# Mutations in a nanobody modelled against a PqqD family peptide chaperone

Target, an HPr-rel-A system PqqD family peptide chaperone from Betaproteobacteria: MPIPPDLMPRRAADLEIRDVPEGFVVYDPARDRLHVLNGSATFVLECCDGATRVDELPALLAAAFRLDANPVAEVDACLERLMTEGLLVDAGASART

Starting nanobody: EVKLVESGGGLVQPGGSLRLSCAASGSISTFYLMGWYRQTPGKQRDLVADISRSGSTSYGDSVKGRFTISRDNTKNTVYLQMNSLKPEDTAVYYCYGAPDFWDSYWGQGTQVTVSS

In silico complex, binder last:
Amino acid sequence: MPIPPDLMPRRAADLEIRDVPEGFVVYDPARDRLHVLNGSATFVLECCDGATRVDELPALLAAAFRLDANPVAEVDACLERLMTEGLLVDAGASART
Amino acid sequence: EVKLVESGGGLVQPGGSLRLSCAASGSISTFYLMGWYRQTPGKQRDLVADISRSGSTSYGDSVKGRFTISRDNTKNTVYLQMNSLKPEDTAVYYCYGAPDFWDSYWGQGTQVTVSS
Repeated sequence: MPIPPDLMPRRAADLEIRDVPEGFVVYDPARDRLHVLNGSATFVLECCDGATRVDELPALLAAAFRLDANPVAEVDACLERLMTEGLLVDAGASART
Repeated sequence: EVKLVESGGGLVQPGGSLRLSCAASGSISTFYLMGWYRQTPGKQRDLVADISRSGSTSYGDSVKGRFTISRDNTKNTVYLQMNSLKPEDTAVYYCYGAPDFWDSYWGQGTQVTVSS
């Protein structure tokens, strides 16, 4: 399913993150899961600060990784996986009534 | 699933040259990034060089101007030409490939030793 272009995701609370040269090692204690993210997945996770829109990410990734086209499909797949694994959350989801 | 195998390491005198090769067991044409890292005992891996799917290259500061990365998608091989080698370049060199925005593939490493 497409992610809304104006969504502003943020990192889930209580993740334990360790920097390694190639990216992040992320432990999720709520799910008892360990994730090893490559450099681009790490960059997506870092950009998602609750104030950055999803539609800004492809240009940021293309610049950071020197790609010749905005990687829209790749970013969408990465975001979907980060959200499915519970590493990113919708910043406004819990505020709804 | 792609396997990466490095070759071309060895012992060389300061000022010498080596060419490392990284042979992939499958297509690397869609990998958005291929590269080389190196590691000395007791330290974390450092980026040496990488090359994007479009052919754009990046180098670590300590090797810029001396090392050249290249990519041959028809042979599924990445190369690192290392010139003007210094004792500080002594390390295990690892090939790295990123097929997507999640997964990483690493080779087993090849030793480069620059005698002092």

The site includes target helix residues such as Ser40, Leu61, Glu74 and Cys78, strand residue Leu37, and loops bearing Pro21, Asn38 and Arg66. Numbering is sequential along each chain, not by an antibody scheme. All structures and binding effects here are computed, not measured. Every mutation is in the nanobody, and each mutant is built on and compared with the running best, initially the starting design.

## CDR3 and CDR2 beside target Asn38 and Arg66

The first mutant combines Thr57Val in CDR2 with Ser104Arg in CDR3. Thr57 grazes target Arg66, and Ser104 grazes target Asn38. The pair gives a much worse predicted binder. No reliable pose emerges, and the effects of the two mutations cannot be separated.

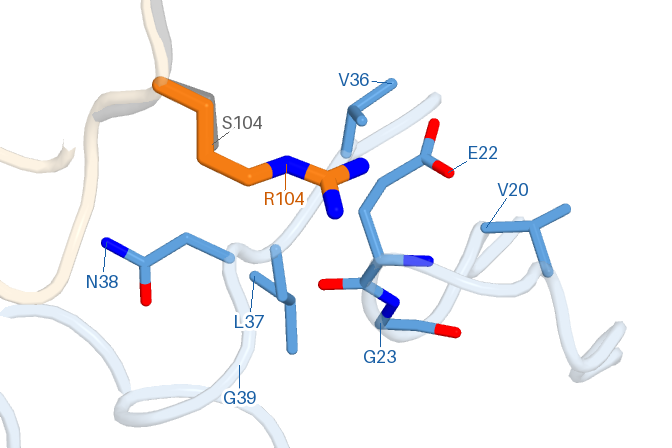
Ser104Arg, overlaid on the earlier pose near target Glu22, Leu37 and Asn38, with the old side chain gray, the new one orange and target residues blue. Only one of the repeated predictions is pictured each time, with dashes for its possible hydrogen bonds; some don't hold up in repeat predictions, and the text doesn't count them.

Asp100Val changes a CDR3 residue with a backbone hydrogen bond to target Asn38. Its predicted affinity trails that of the running best by a wide margin, and its placement is uncertain. Valine could in principle make the same bond, so the contacts do not explain the loss; aspartate may help shape the loop.

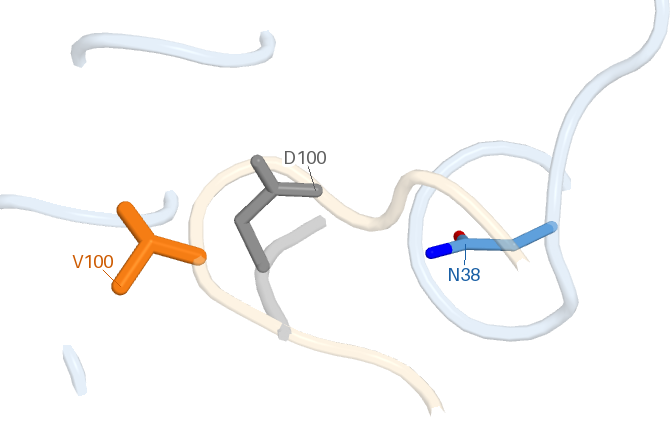
Asp100Val, overlaid on the earlier pose beside target Asn38.

Ser104Tyr alone enlarges the serine that brushes target Asn38. The modelled interface is far less stable, with no dependable pose. Both large replacements fare badly, suggesting limited room here, although arginine came with another mutation.

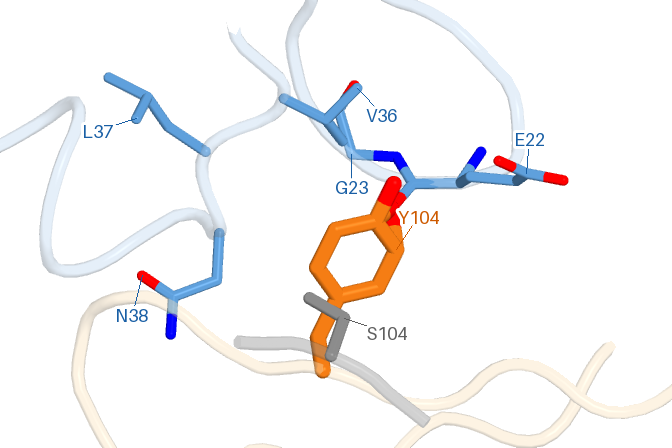
Ser104Tyr with target Glu22, Leu37 and Asn38.

## CDR1 beside target Ser40

Tyr32Phe removes the hydroxyl from a residue that hydrogen-bonds to target Ser40 and lies against Ser40, Phe65 and Leu67. This mutant is predicted to bind less favorably than the running best and lacks a well-defined pose. The hydroxyl may help position an aromatic ring at this partly polar spot.

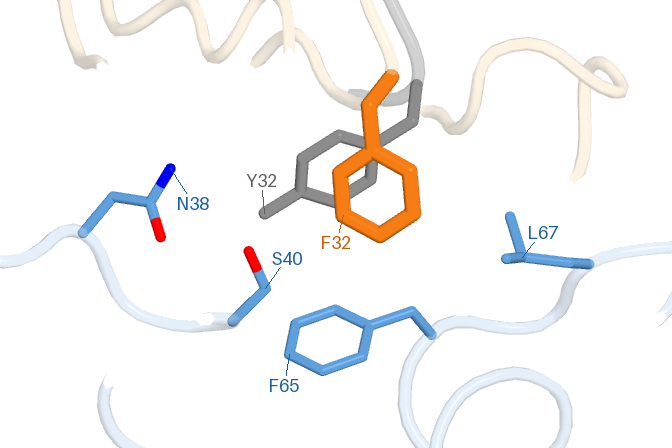
Tyr32Phe with target Ser40, Phe65 and Leu67.

## The target's Arg66 loop and Leu37 patch

Ser56Val alters a CDR2 serine that rests against target Arg66 and hydrogen-bonds to it through backbone and side chain. Modelled in the complex, the mutant seems no different as a binder and is not kept. Valine retains the packing without the hydrogen bonds, while nanobody Tyr32 loses touch with target Leu67. The serine's bonds apparently add little net benefit.

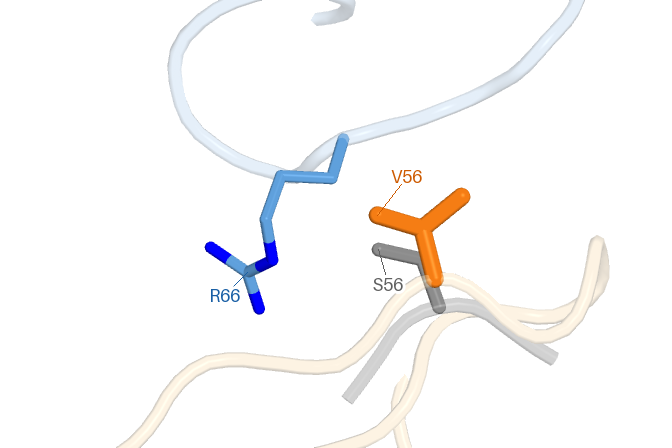
Ser56Val beside target Arg66.

Trp102Glu replaces a CDR3 tryptophan that packs against target Leu37, Arg81 and Leu82 while its backbone hydrogen-bonds to Asn38. The predicted strength of binding shrinks sharply, and no convincing pose remains. A small, charged side chain probably cannot cover this largely nonpolar patch, even with target Arg81 nearby.

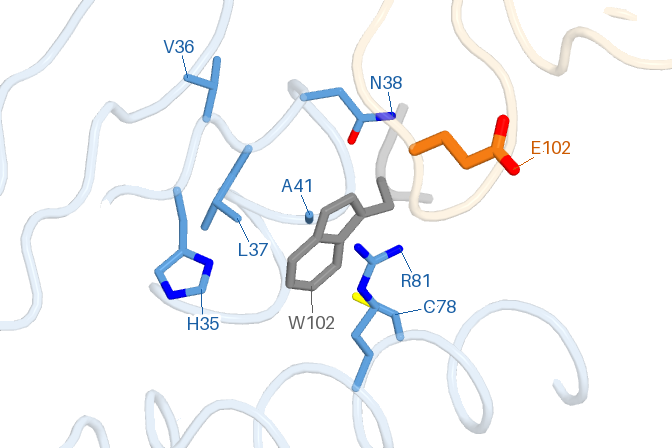
Trp102Glu, overlaid on the earlier pose near target Leu37, Asn38 and Arg81.

Asp50Ser changes the CDR2 residue that forms a salt bridge with target Arg66. The result is a worse predicted binder. Ser50 makes no lasting contact, nanobody Ser54 and Ser56 lose hydrogen bonds to Arg66, and Tyr32 leaves target Leu67, although Ser54 gains a bond to target Asp68. The salt bridge likely holds the arginine in place for neighboring residues.

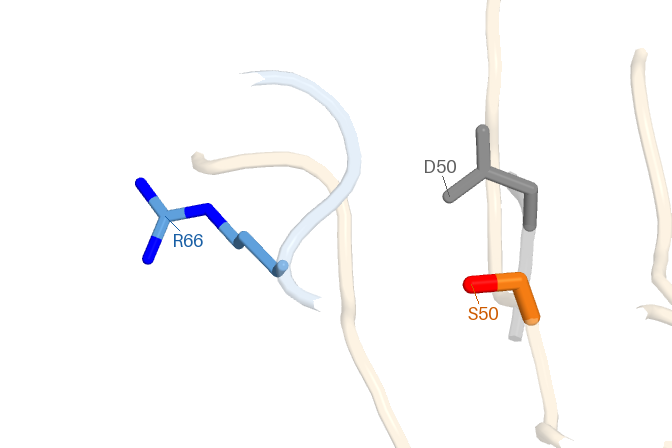
Asp50Ser beside target Arg66.

Ser54Asp changes a CDR2 serine that hydrogen-bonds to the backbone of target Arg66 and rests on Asp68. Its computed affinity falls far below that of the running best, with no trustworthy pose. Repulsion between the new carboxylate and target Asp68 is a likely cause.

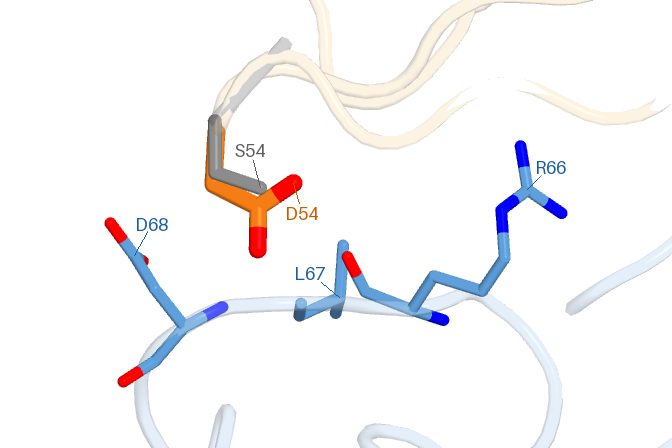
Ser54Asp, overlaid on the earlier pose near target Arg66, Leu67 and Asp68.

## The base of CDR3 and the CDR2 turn

Ala98Asp adds a charge to a CDR3 position in only faint contact with target Asn38. The predicted interface is much more stable, and this mutant becomes the running best. Asp98 packs against Asn38, and nanobody framework residue Tyr37 gains a hydrogen bond to the backbone of target Pro21. A short acidic side chain may suit the nearby start of the helix at target Gly39, since helix amino ends carry partial positive charge.

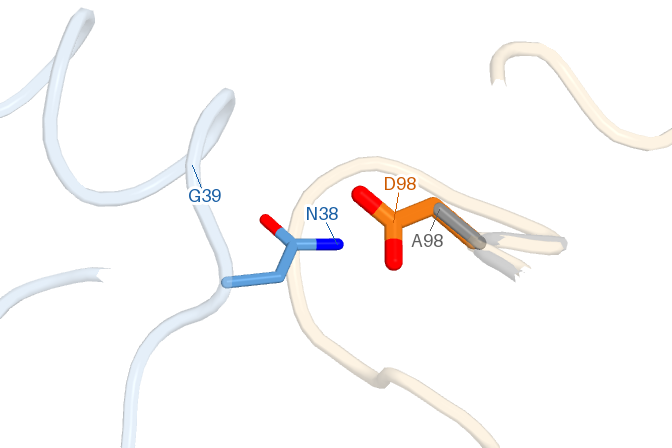
Ala98Asp with target Asn38 and Gly39.

Asp98Phe exchanges that aspartate, now against target Asn38, for an aromatic residue. The mutant is computed to bind far less favorably than the running best and has no settled pose. The ring is probably too bulky and nonpolar for this spot.

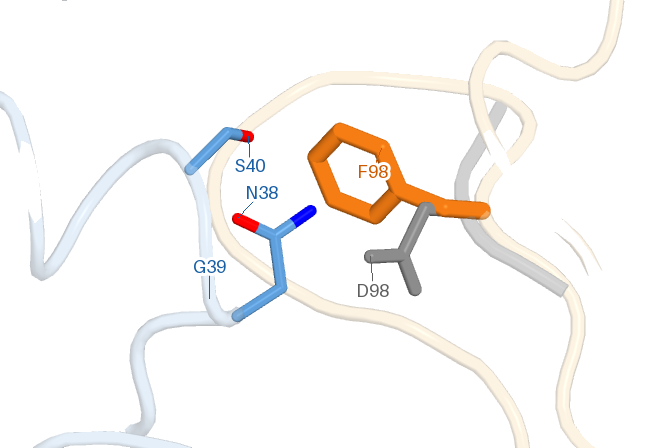
Asp98Phe, overlaid on the earlier pose near target Asn38, Gly39 and Ser40.

Ser56Gly removes the side chain of the serine that packs against and hydrogen-bonds to target Arg66. Modelled in the complex, it is seemingly a stronger binder, and it becomes the running best, retaining Asp98. Gly56 keeps the backbone bond to Arg66. Nanobody Ser54 trades its bond with the Arg66 backbone for bonds to target Asp68 and packing against Leu67. Glycine may let the turn settle in a way that serine and valine do not.

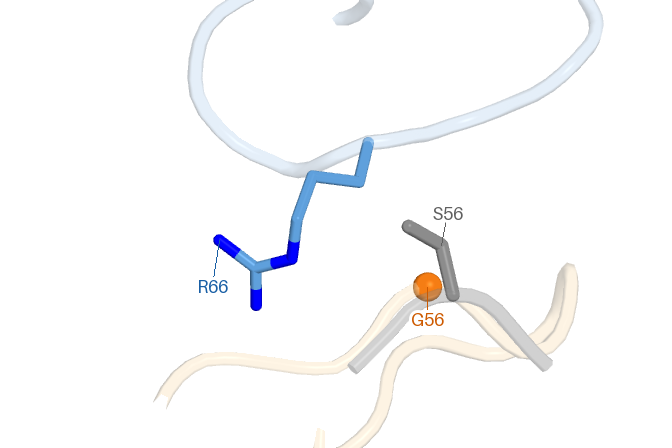
Ser56Gly beside target Arg66.

## The pocket between the target's helices

Tyr32Asp and Phe101Leu are made together. In the running best, Tyr32 now touches and hydrogen-bonds to target Glu74, while Phe101 in CDR3 sits among target Ser40, Leu61, Pro71, Glu74, Val75 and Cys78. The predicted strength of binding drops steeply, leaving no reliable pose. Asp32 may repel Glu74, or leucine may fit the pocket poorly; the pair cannot distinguish these.

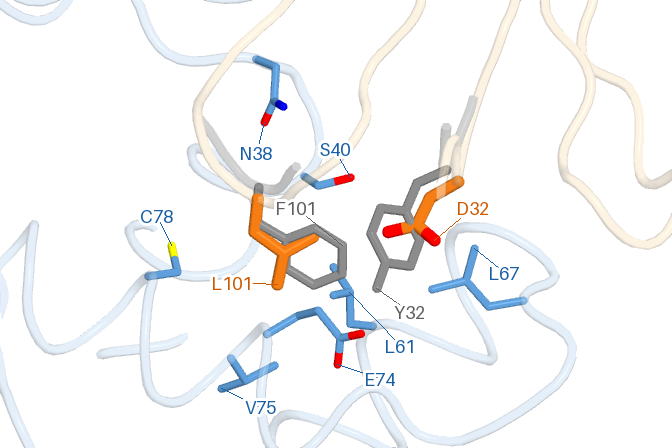
Tyr32Asp and Phe101Leu with target Ser40, Leu61, Glu74 and Cys78.

Tyr32Ile and Phe101Ile replace the same aromatic residues, one against target Glu74 and one in the pocket. They give a better predicted binder, and both are carried forward in the running best. Ile32 only skims target Leu67 and Glu74. Ile101 keeps most of the pocket contacts, losing target Pro71 and adding Ala41. Its branched shape may fit well, but neither mutation can be credited alone. A hydrogen bond from position 32 is evidently dispensable in this combination.

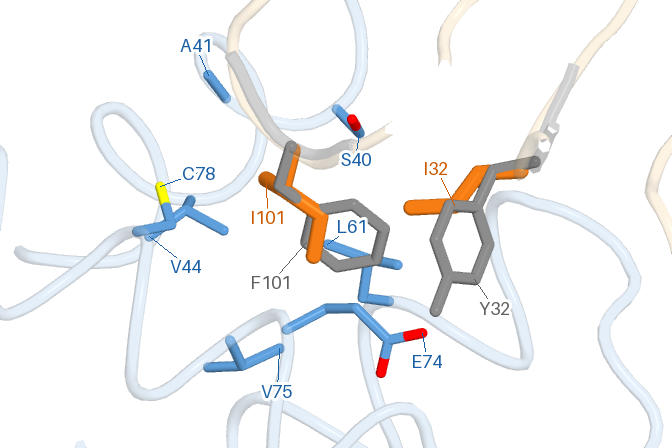
Tyr32Ile and Phe101Ile with target Ala41, Leu61, Glu74 and Cys78.

## Around target Asn38 and Arg66

Asp98His puts a polar ring in place of the aspartate packed against target Asn38. Its expected affinity trails far behind that of the running best, and the pose is uncertain. As with phenylalanine, bulk and the lost negative charge are plausible causes, and polarity alone appears insufficient.

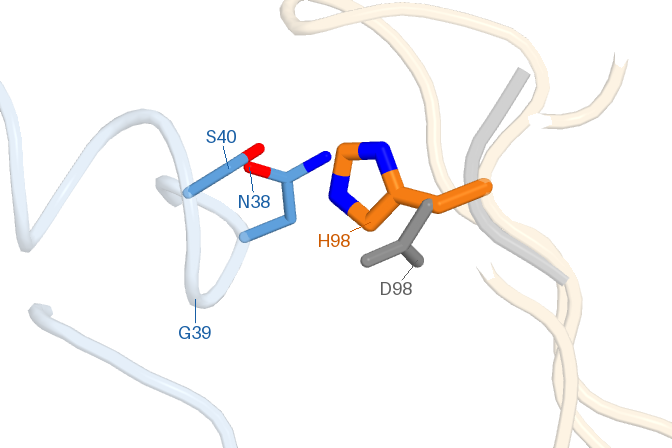
Asp98His, overlaid on the earlier pose near target Asn38, Gly39 and Ser40.

Asp50Glu lengthens the salt-bridge partner of target Arg66, while Ile101Tyr enlarges the residue in the pocket lined by target Ala41, Leu61 and Val75. The modelled interface is much less stable, without a dependable pose. Glutamate may misalign the bridge, or the tyrosine hydroxyl may be unwelcome in a pocket that accepts phenylalanine. Either or both could be responsible.

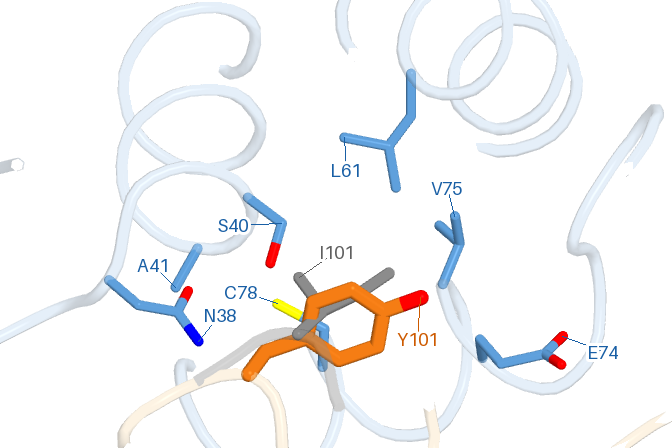
Ile101Tyr with target Ala41, Leu61, Val75 and Cys78.

Thr57Ser trims a CDR2 threonine whose backbone now hydrogen-bonds to target Arg66. The mutant is predicted to bind about as favorably as the running best and is not kept. Ser57 barely reaches Arg66, suggesting that the threonine's methyl group and that bond contribute little.

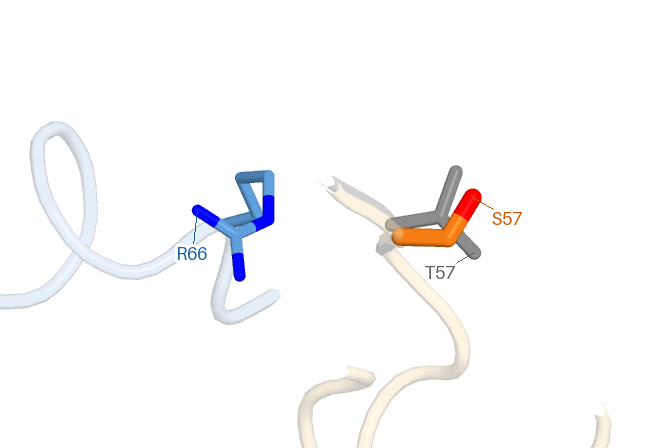
Thr57Ser beside target Arg66.

## What the target favors

The best design overall carries Tyr32Ile, Ser56Gly, Ala98Asp and Phe101Ile. It has a confidently modelled interface and is predicted to bind far better than the starting nanobody.

Final sequence: EVKLVESGGGLVQPGGSLRLSCAASGSISTFILMGWYRQTPGKQRDLVADISRSGGTSYGDSVKGRFTISRDNTKNTVYLQMNSLKPEDTAVYYCYGDPDIWDSYWGQGTQVTVSS

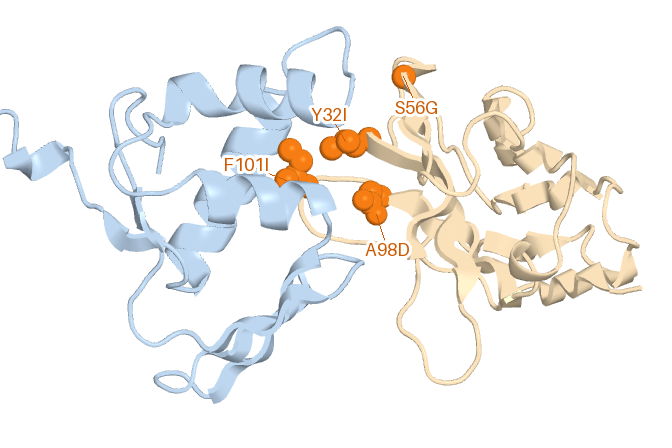
The final complex, with the target pale blue, the nanobody pale orange and side chains that differ from the start as orange spheres.

In CDR3, the predictions favor a nonpolar residue at position 101 between the target's helices, best as isoleucine paired with Ile32, and tryptophan at 102 over target Leu37, Arg81 and Leu82. Around target Asn38, they favor aspartate at 98 and retaining Asp100, whose backbone joins those of nanobody Trp102 and Asp103 in bonding to it.

In CDR2, they favor Asp50 paired with target Arg66, a neutral serine at 54 beside target Asp68, and glycine at 56. Position 57 accepts threonine or serine. Salt bridges from nanobody Arg53, Asp103 and Arg45 to target Glu74, Arg81 and Glu22, respectively, and framework contacts with target Pro21 also support the modelled interface but remain untested.

The predictions argue against rings at 98, bulk at 104, valine at 100, acidic residues at 54 or 102, and removing the charge at 50 or just the hydroxyl of Tyr32. Asp32 with Leu101 and Glu50 with Tyr101 are disfavored as pairs, with their individual effects unknown.